# Interface edits in a minibinder against a Bacteroidota GIN domain protein

The target is an auto-transporter adhesin head GIN domain-containing protein from Bacteroidota, and the design is a 93-residue minibinder.

Target sequence: MRIKQQPLPARRIQFEGVHKNDSLLIGNFGDVEFIAKGSFDLSGMIYCVRSSVTFQVVGDGCITFHGSCRRLVIDYVKGNCVLDFSKLECKEAVCIAVKGKSEIILGPTKVVSRANIQDEAVLWYTNNPVFTNYSIAGAGRIEQLTRMVANAG

Starting binder sequence: MKNLNIFFVYVGGILSVYYSNDDSDEPLVEVEVEDLETAQYIFSGLKIGLAEEFGVPADYAEELYEKTKEKYGNEENDKLIEEALKILFKKLN

This is the structural model for those sequences.
């Protein structure tokens, strides 16, 4: 019997359990859902310039993507996660629910149309996007990454 | 029918192509590819070929193809692109 990676659905990519993969590629003309639950260290490339990529992430670990999409949606994130999108360009970012001790690092974007940051979570941004709607609860924070780098130096 | 809803996913050494308007989990084609950079070359070549065939923008794919062609453009990889496109054209037409 051979242990298989779970087959990926046509519009949904799902990692459940313990996963390490540094060579992912996602290219799509349409929308994509990325789901990760458990313990993970996942990275790669996203090429979805005309579409939305939606992340639902629960657990511990790191997700890093470079590339571009039209709309980056952080639908739900909880746990001790780092989502490093500092080199992922998008026109719009939406963070519907970012909780736990999670950190989201946004890359270049024009608009952050929603940012709901709770618990001890942090949203880092790397340019000057327009924030049109945000909600911060608990010890949540929205901070510019350039300021963090300056403080570390 | 000329609406091109195609997913490309590289995972576990396999570049898979899906037709997204179909609820099927079966890929249209699978290409065994050893590394991500080769996968980027093949992916971009496939997207250019599909874009030309169906009259849609290739977007980033032309730039990615040119960036990866110098190192990963070879007879073997070009044959993979050609054969995969042949399969895709049959299934999409």
């Amino acid at each position: 019997m051979r242990i298989k990676q779970q087959p990926l659905p046509a519009r949904r990519i799902q990692f459940e359990g313990v996963h390490k993969n540094d060579s992912l590629l996602i290219g799509n003309f349409g929308d994509v859902e990325f789901i990760a639950k458990g313990s993970f260290d996942l990275s790669g490339m996203i090429y979805c310039v005309r579409s939305s990529v939606t992340f639902q992430v629960v657990g511990d670990g790191c997700i890093t993507f470079h590339g571009s999409c039209r709309r980056l949606v952080i639908d739900y994130v909880k746990g001790n996660c780092v989502l490093d999108f500092s080199k992922l360009e998008c026109k719009e970012a939406v963070c519907i629910a970012v909780k736990g001790k999670s950190e989201i690092i946004l890359g270049p974007t024009k608009v952050v149309s929603r940012a709901n940051i709770q618990d001890e979570a942090v949203l880092w941004y790397t340019n000057n996007p327009v924030f049109t709607n945000y909600s911060i609860a608990g010890a949540g924070r929205i901070e510019q990454l350039t300021r963090m780098v300056a403080n570390a130096g | 029918m000329k609406n091109l809803n195609i997913f490309f996913v590289y995972v576990g050494g396999i570049l898979s192509v899906y037709y997204s308007n179909d609820d099927s989990d079966e890929p249209l084609v699978e290409v065994e590819v050893e590394d991500l950079e080769t996968a980027q070359y093949i992916f971009s070549g496939l997207k250019i070929g599909l874009a030309e065939e169906f009259g849609v923008p290739a977007d980033y794919a032309e730039e990615l193809y040119e960036k990866t062609k110098e190192k990963y453009g070879n007879e073997e990889n070009d044959k993979l692109i050609e054969e995969a496109l042949k399969i895709l054209f049959k299934k999409l037409n």

All structures and binding effects described here are calculated, and none is measured.

The site centers on a target strand and its neighboring loops. Binder strand 1 pairs with this edge through backbone hydrogen bonds from I6, F8 and Y10 to target F29, G27 and L25, respectively. Binder helix 1 covers target L25, F29 and Y47, while the following loop and helix 2 reach target Y47, V49 and R50. Each variant is built on, and compared with, the current lead, initially the starting design.

## 1. D59L/Y60D

D59L/Y60D is predicted to bind more tightly and becomes the current lead. In helix 2, D60 retains the tyrosine's contacts with target Y47 and V49 but exchanges a hydrogen bond to the Y47 backbone for one to target S68. In the preceding loop, L59 still touches target V49 and R50, without the salt bridge to R50. The new hydrogen bond may outweigh that loss, although neither edit is tested alone.

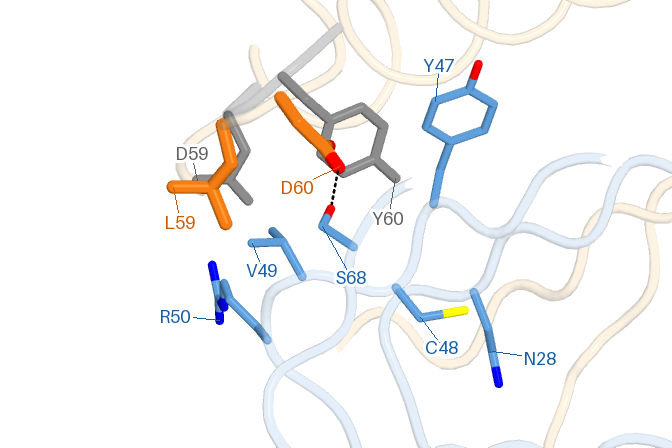
Y60D and D59L near target Y47, V49, R50 and S68, with old side chains gray, new ones orange and target residues blue. Dashes in these pictures mark polar contacts in a single prediction; the description keeps to bonds found in a majority of the models.

## 2. F8Y/F43L/P57Q

The calculation strongly disfavors F8Y/F43L/P57Q. In the current lead, F8 on strand 1 and F43 on helix 1 both cover target G27, and loop residue P57 rests against target R50. Glycine leaves room for flat rings to approach the backbone, so adding a hydroxyl to one ring and removing the other may spoil the fit. The variant cannot be placed reliably, leaving its contacts unknown.

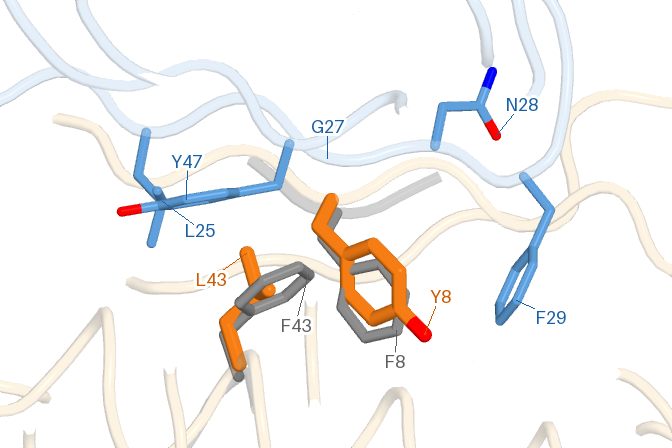
F8Y and F43L with target L25, G27, F29 and Y47.

## 3. Y10L/D25Q/K86D

Y10L/D25Q/K86D is predicted to be deleterious. On strand 1, L10 keeps the backbone bond and packing with target L25 but no longer reaches target S23. Binder V11 and Q40 also lose contact with target L24 and L25, respectively. Binder positions 25 (loop) and 86 (helix 3) make little or no target contact, so the smaller side chain at 10 is the likeliest cause.

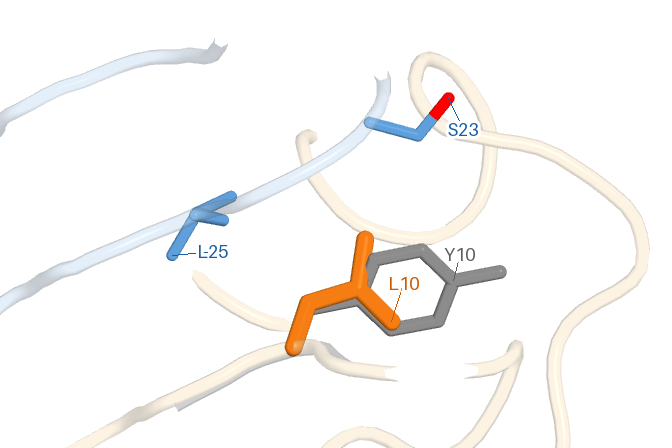
Y10L beside target S23 and L25.

## 4. Y10M/N21W

Y10M/N21W is predicted to bind more weakly. M10 preserves the tyrosine's contacts with target S23 and L25, and W21, at a previously unengaged loop position, reaches target P9. Binder D60 gains a hydrogen bond to the target C48 backbone, while Q40 leaves target L25. These contacts do not clearly explain the result, though flexible methionine may cover the strand less well than a rigid ring.

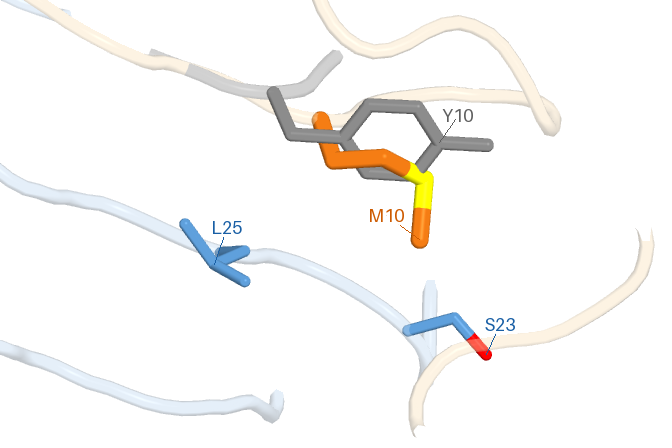
Y10M beside target S23 and L25.

## 5. F8R/D25E

F8R/D25E is predicted to be highly deleterious. No dependable binding geometry emerges. D25E is a conservative edit in a loop that only grazes target Q6, whereas F8R replaces the ring over target G27 and F29 with a charged group. The cost of burying that charge is a plausible explanation.

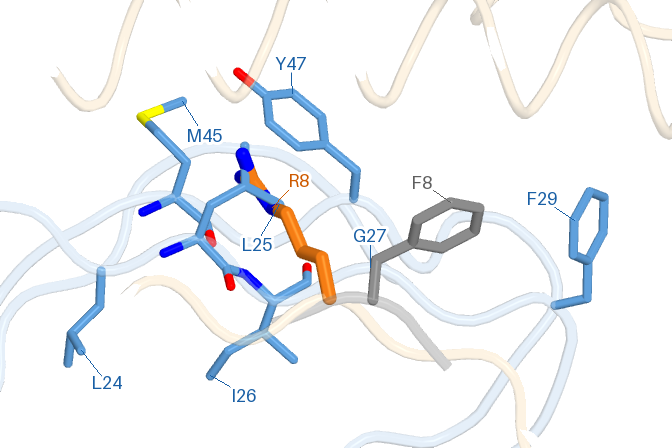
F8R, laid onto the earlier design's pose, near target L25, G27, F29 and Y47.

## 6. I6F/F7L/L64Y

Much weaker binding is predicted for I6F/F7L/L64Y. On strand 1, F6 keeps the isoleucine's backbone bond and packing with target F29. Binder position 7 retains target N28 but shifts from I26 and V32 to R11 and I13. In helix 2, Y64 only brushes target Y47, against which leucine sits closely. The larger rings may fit poorly, but no single edit can be blamed.

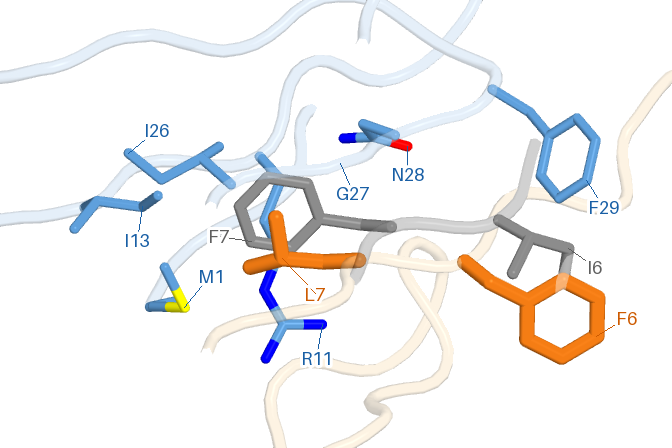
F7L and I6F with target R11, I13, I26, N28 and F29.

## 7. Y19M/L36Y

Y19M/L36Y is predicted to be roughly neutral and is not carried forward. In helix 1, Y36 stays against target S23, trades packing on target L25 for L24, and hydrogen-bonds to the backbones of target L24 and M45. On strand 2, M19 gains only a glancing contact with target A10. The new hydrogen bonds may merely repay the cost of removing polar groups from water.

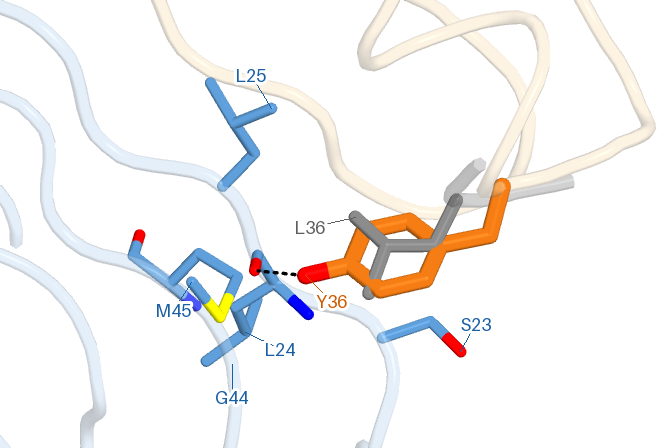
L36Y near target S23, L24, L25 and M45.

## 8. E30Q/D60L

E30Q/D60L is strongly disfavored by the calculation. L60 still touches target V49 but loses the aspartate's contact with target Y47 and its hydrogen bond to S68. Binder position 30, on strand 3, has no stable target contact in either form. The result therefore suggests that a hydrogen-bond acceptor suits position 60 better than a nonpolar group of similar shape.

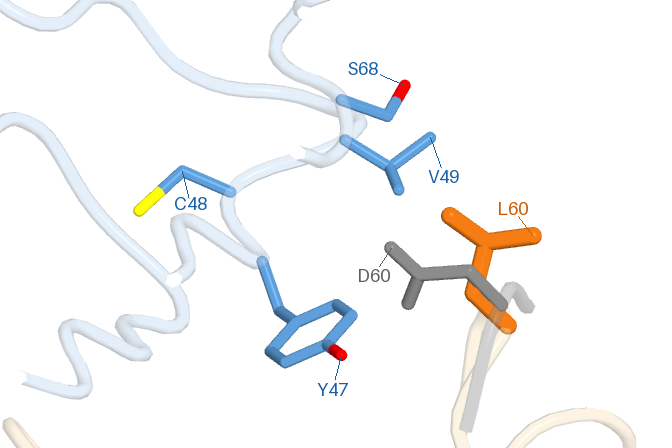
D60L with target Y47, C48, V49 and S68.

## 9. F7V/V9I/L59D

The calculation favors F7V/V9I/L59D, which becomes the current lead. On strand 1, V7 keeps target N28 and V32 and exchanges I26 for R11. I9 settles against target R11 and I13, where the shorter valine only skims the surface. Restoring D59 recovers the salt bridge to target R50.

Elsewhere, binder V11 reaches target F15, the Y19 backbone hydrogen-bonds to target R11, and K47 bonds to the target N28 backbone. Both redistributed bulk along the strand and the restored charge pair may contribute.

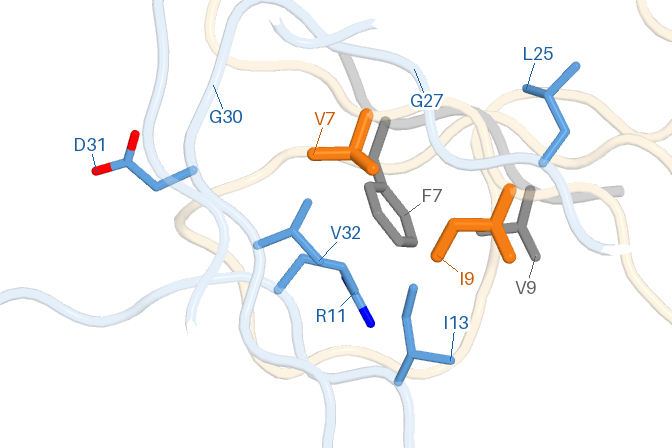
F7V and V9I near target R11, I13 and V32.

## 10. Y10K/V11E/D60G

Weaker binding is predicted for Y10K/V11E/D60G. K10 keeps its interactions with target L25 and replaces packing on target S23 with a hydrogen bond to its backbone. E11 still touches target F15 and L24, placing a carboxylate against nonpolar side chains. G60 loses all stable contacts, including the bond to target S68. Any of these changes could outweigh the new contact between binder L36 and target M45.

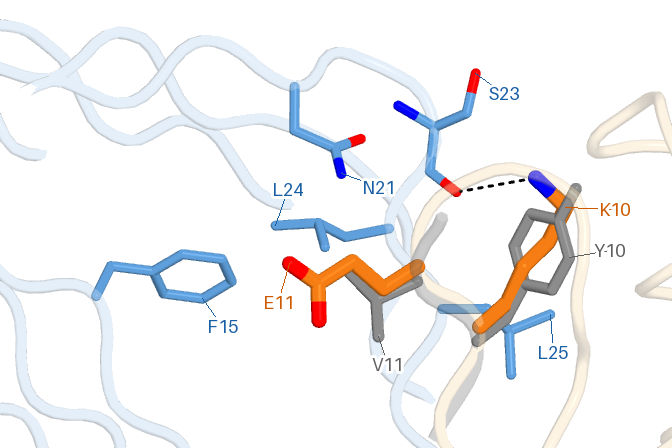
Y10K and V11E with target F15, S23, L24 and L25.

## 11. I9L/Y19R/V56I

I9L/Y19R/V56I leaves predicted binding about the same, so the current lead stands. L9 keeps target I13 but loses R11, and R19 lacks the tyrosine's backbone bond to target R11. Loop residue I56 lies against target F29 as valine does. Similar aliphatic side chains appear tolerated at 9 and 56, and these particular R11 contacts seem dispensable.

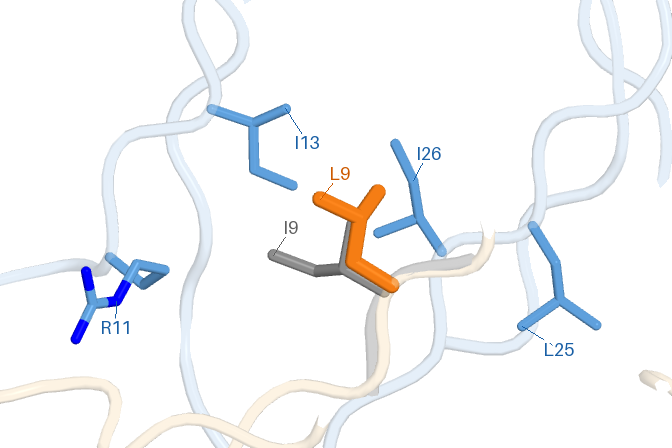
I9L near target R11, I13, L25 and I26.

## 12. F8Y/Y10L

F8Y/Y10L is disfavored by the calculation. Y8 preserves the interactions with target G27 and F29 and adds N28. L10 again loses target S23, while binder V11 and Q40 separate from target F15 and L25, respectively. The resemblance to variant 3 points to Y10L, although a cost from the Y8 hydroxyl remains possible.

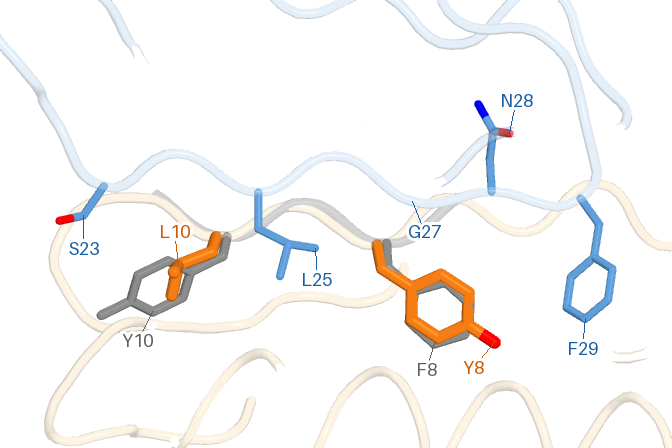
F8Y and Y10L along target S23, L25, G27, N28 and F29.

## 13. F8Y/Y18W/D59Q

F8Y/Y18W/D59Q is predicted to be deleterious. Y8 keeps the phenylalanine's contacts, but W18 on strand 2 loses the packing against target R11, and the binder S24 backbone loses its bond to that arginine. Uncharged Q59 releases target V49 and R50, and D60 switches its hydrogen bond from target S68 to the V49 backbone. New contacts from binder K47 to the target Y47 backbone and from A51 to target F29 apparently do not compensate.

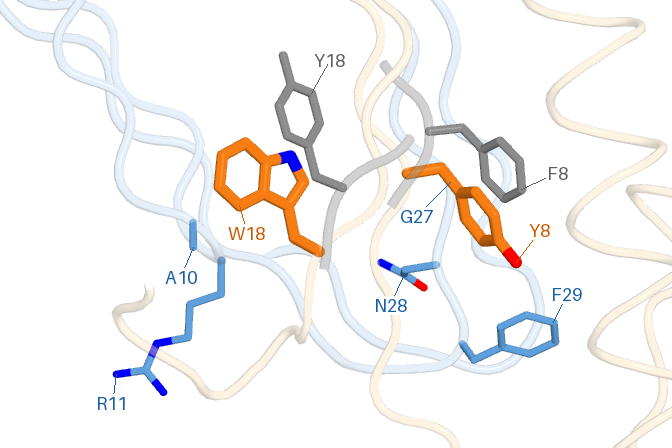
F8Y and Y18W with target A10, R11, G27 and F29.

## 14. N5H/E34K/K47R

N5H/E34K/K47R is predicted to be beneficial and becomes the current lead. Loop residues H5 and K34 make no lasting target contact, much like their predecessors. In helix 1, R47 stays against target F29 but lacks the lysine's bond to the target N28 backbone. Binder V7 gains target G30, while Q40 and D60 lose packing on target L25 and Y47, respectively. Arginine's flat guanidinium group may suit the F29 ring, but the contacts offer no clear explanation.

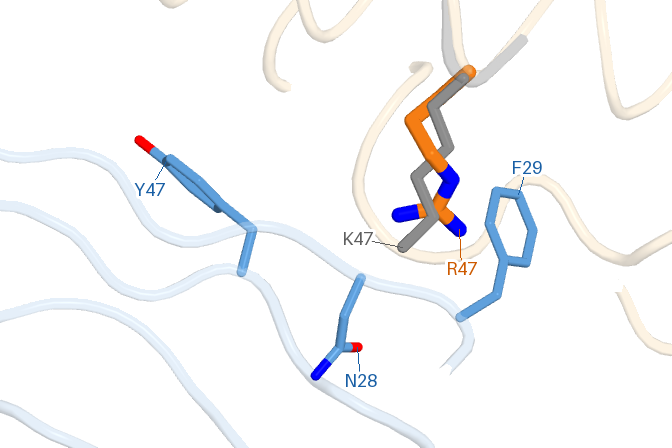
K47R near target N28, F29 and Y47.

## 15. Q40M/F43L

Q40M/F43L is predicted to bind far more weakly. In helix 1, M40 replaces the hydrogen bond to target Y47 with packing against target L25, M45 and Y47. L43 retains target L25 but loses the ring's reach to G27 and Y47. Both variants containing F43L fare very poorly, suggesting that this ring matters, although the lost glutamine bond may also contribute.

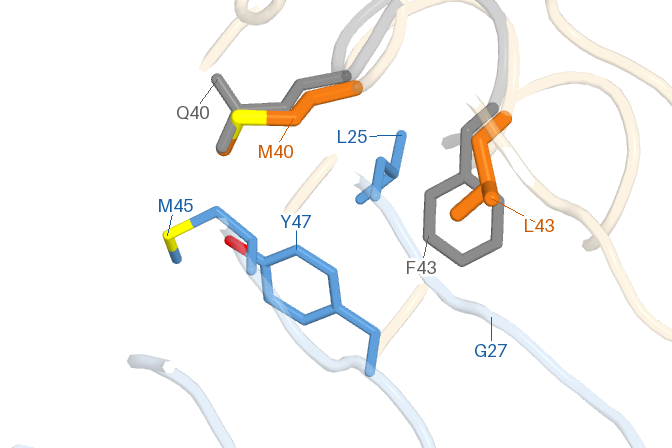
Q40M and F43L with target L25, G27, M45 and Y47.

## The final design and what the target favors

Variant 14 is the best design overall and is predicted to bind far more tightly than the start, with a confidently modelled interface. It carries N5H/F7V/V9I/E34K/K47R/Y60D, position 59 having returned to aspartate.

Final binder sequence: MKNLHIVFIYVGGILSVYYSNDDSDEPLVEVEVKDLETAQYIFSGLRIGLAEEFGVPADDAEELYEKTKEKYGNEENDKLIEEALKILFKKLN

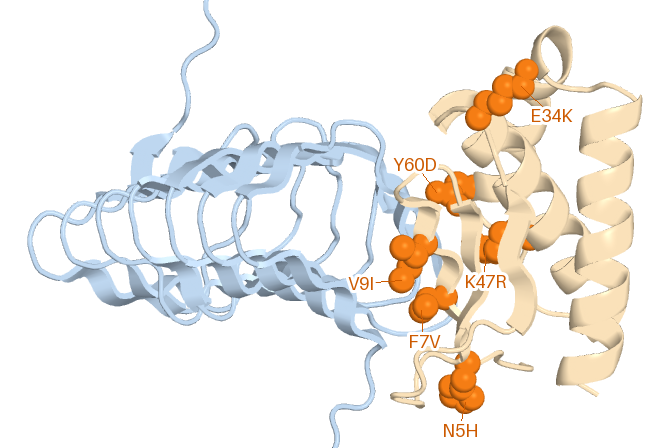
The final complex, with the target pale blue, the binder pale orange and side chains that differ from the start as orange spheres.

Because every variant combines edits, preferences at single positions are inferences. The predictions favor a binder strand paired with the target edge through positions 6, 8 and 10, with aromatic F8, Y10 and F43 covering target S23, L25, G27, F29 and Y47. They also favor aliphatic side chains on the strand's other face: valine at 7, isoleucine or leucine at 9, and valine at 11. Around this core, the preferred design places D60 at target S68, D59 at target R50, Q40 at target Y47 and R47 against target F29, although the D59 salt bridge appears negotiable.

The predictions argue against charge at binder positions 8 or 11, tyrosine at 8, loss of the ring at 10 or 43, and leucine or glycine at 60. Larger rings at 6, 18 and 64 also occur only in disfavored variants.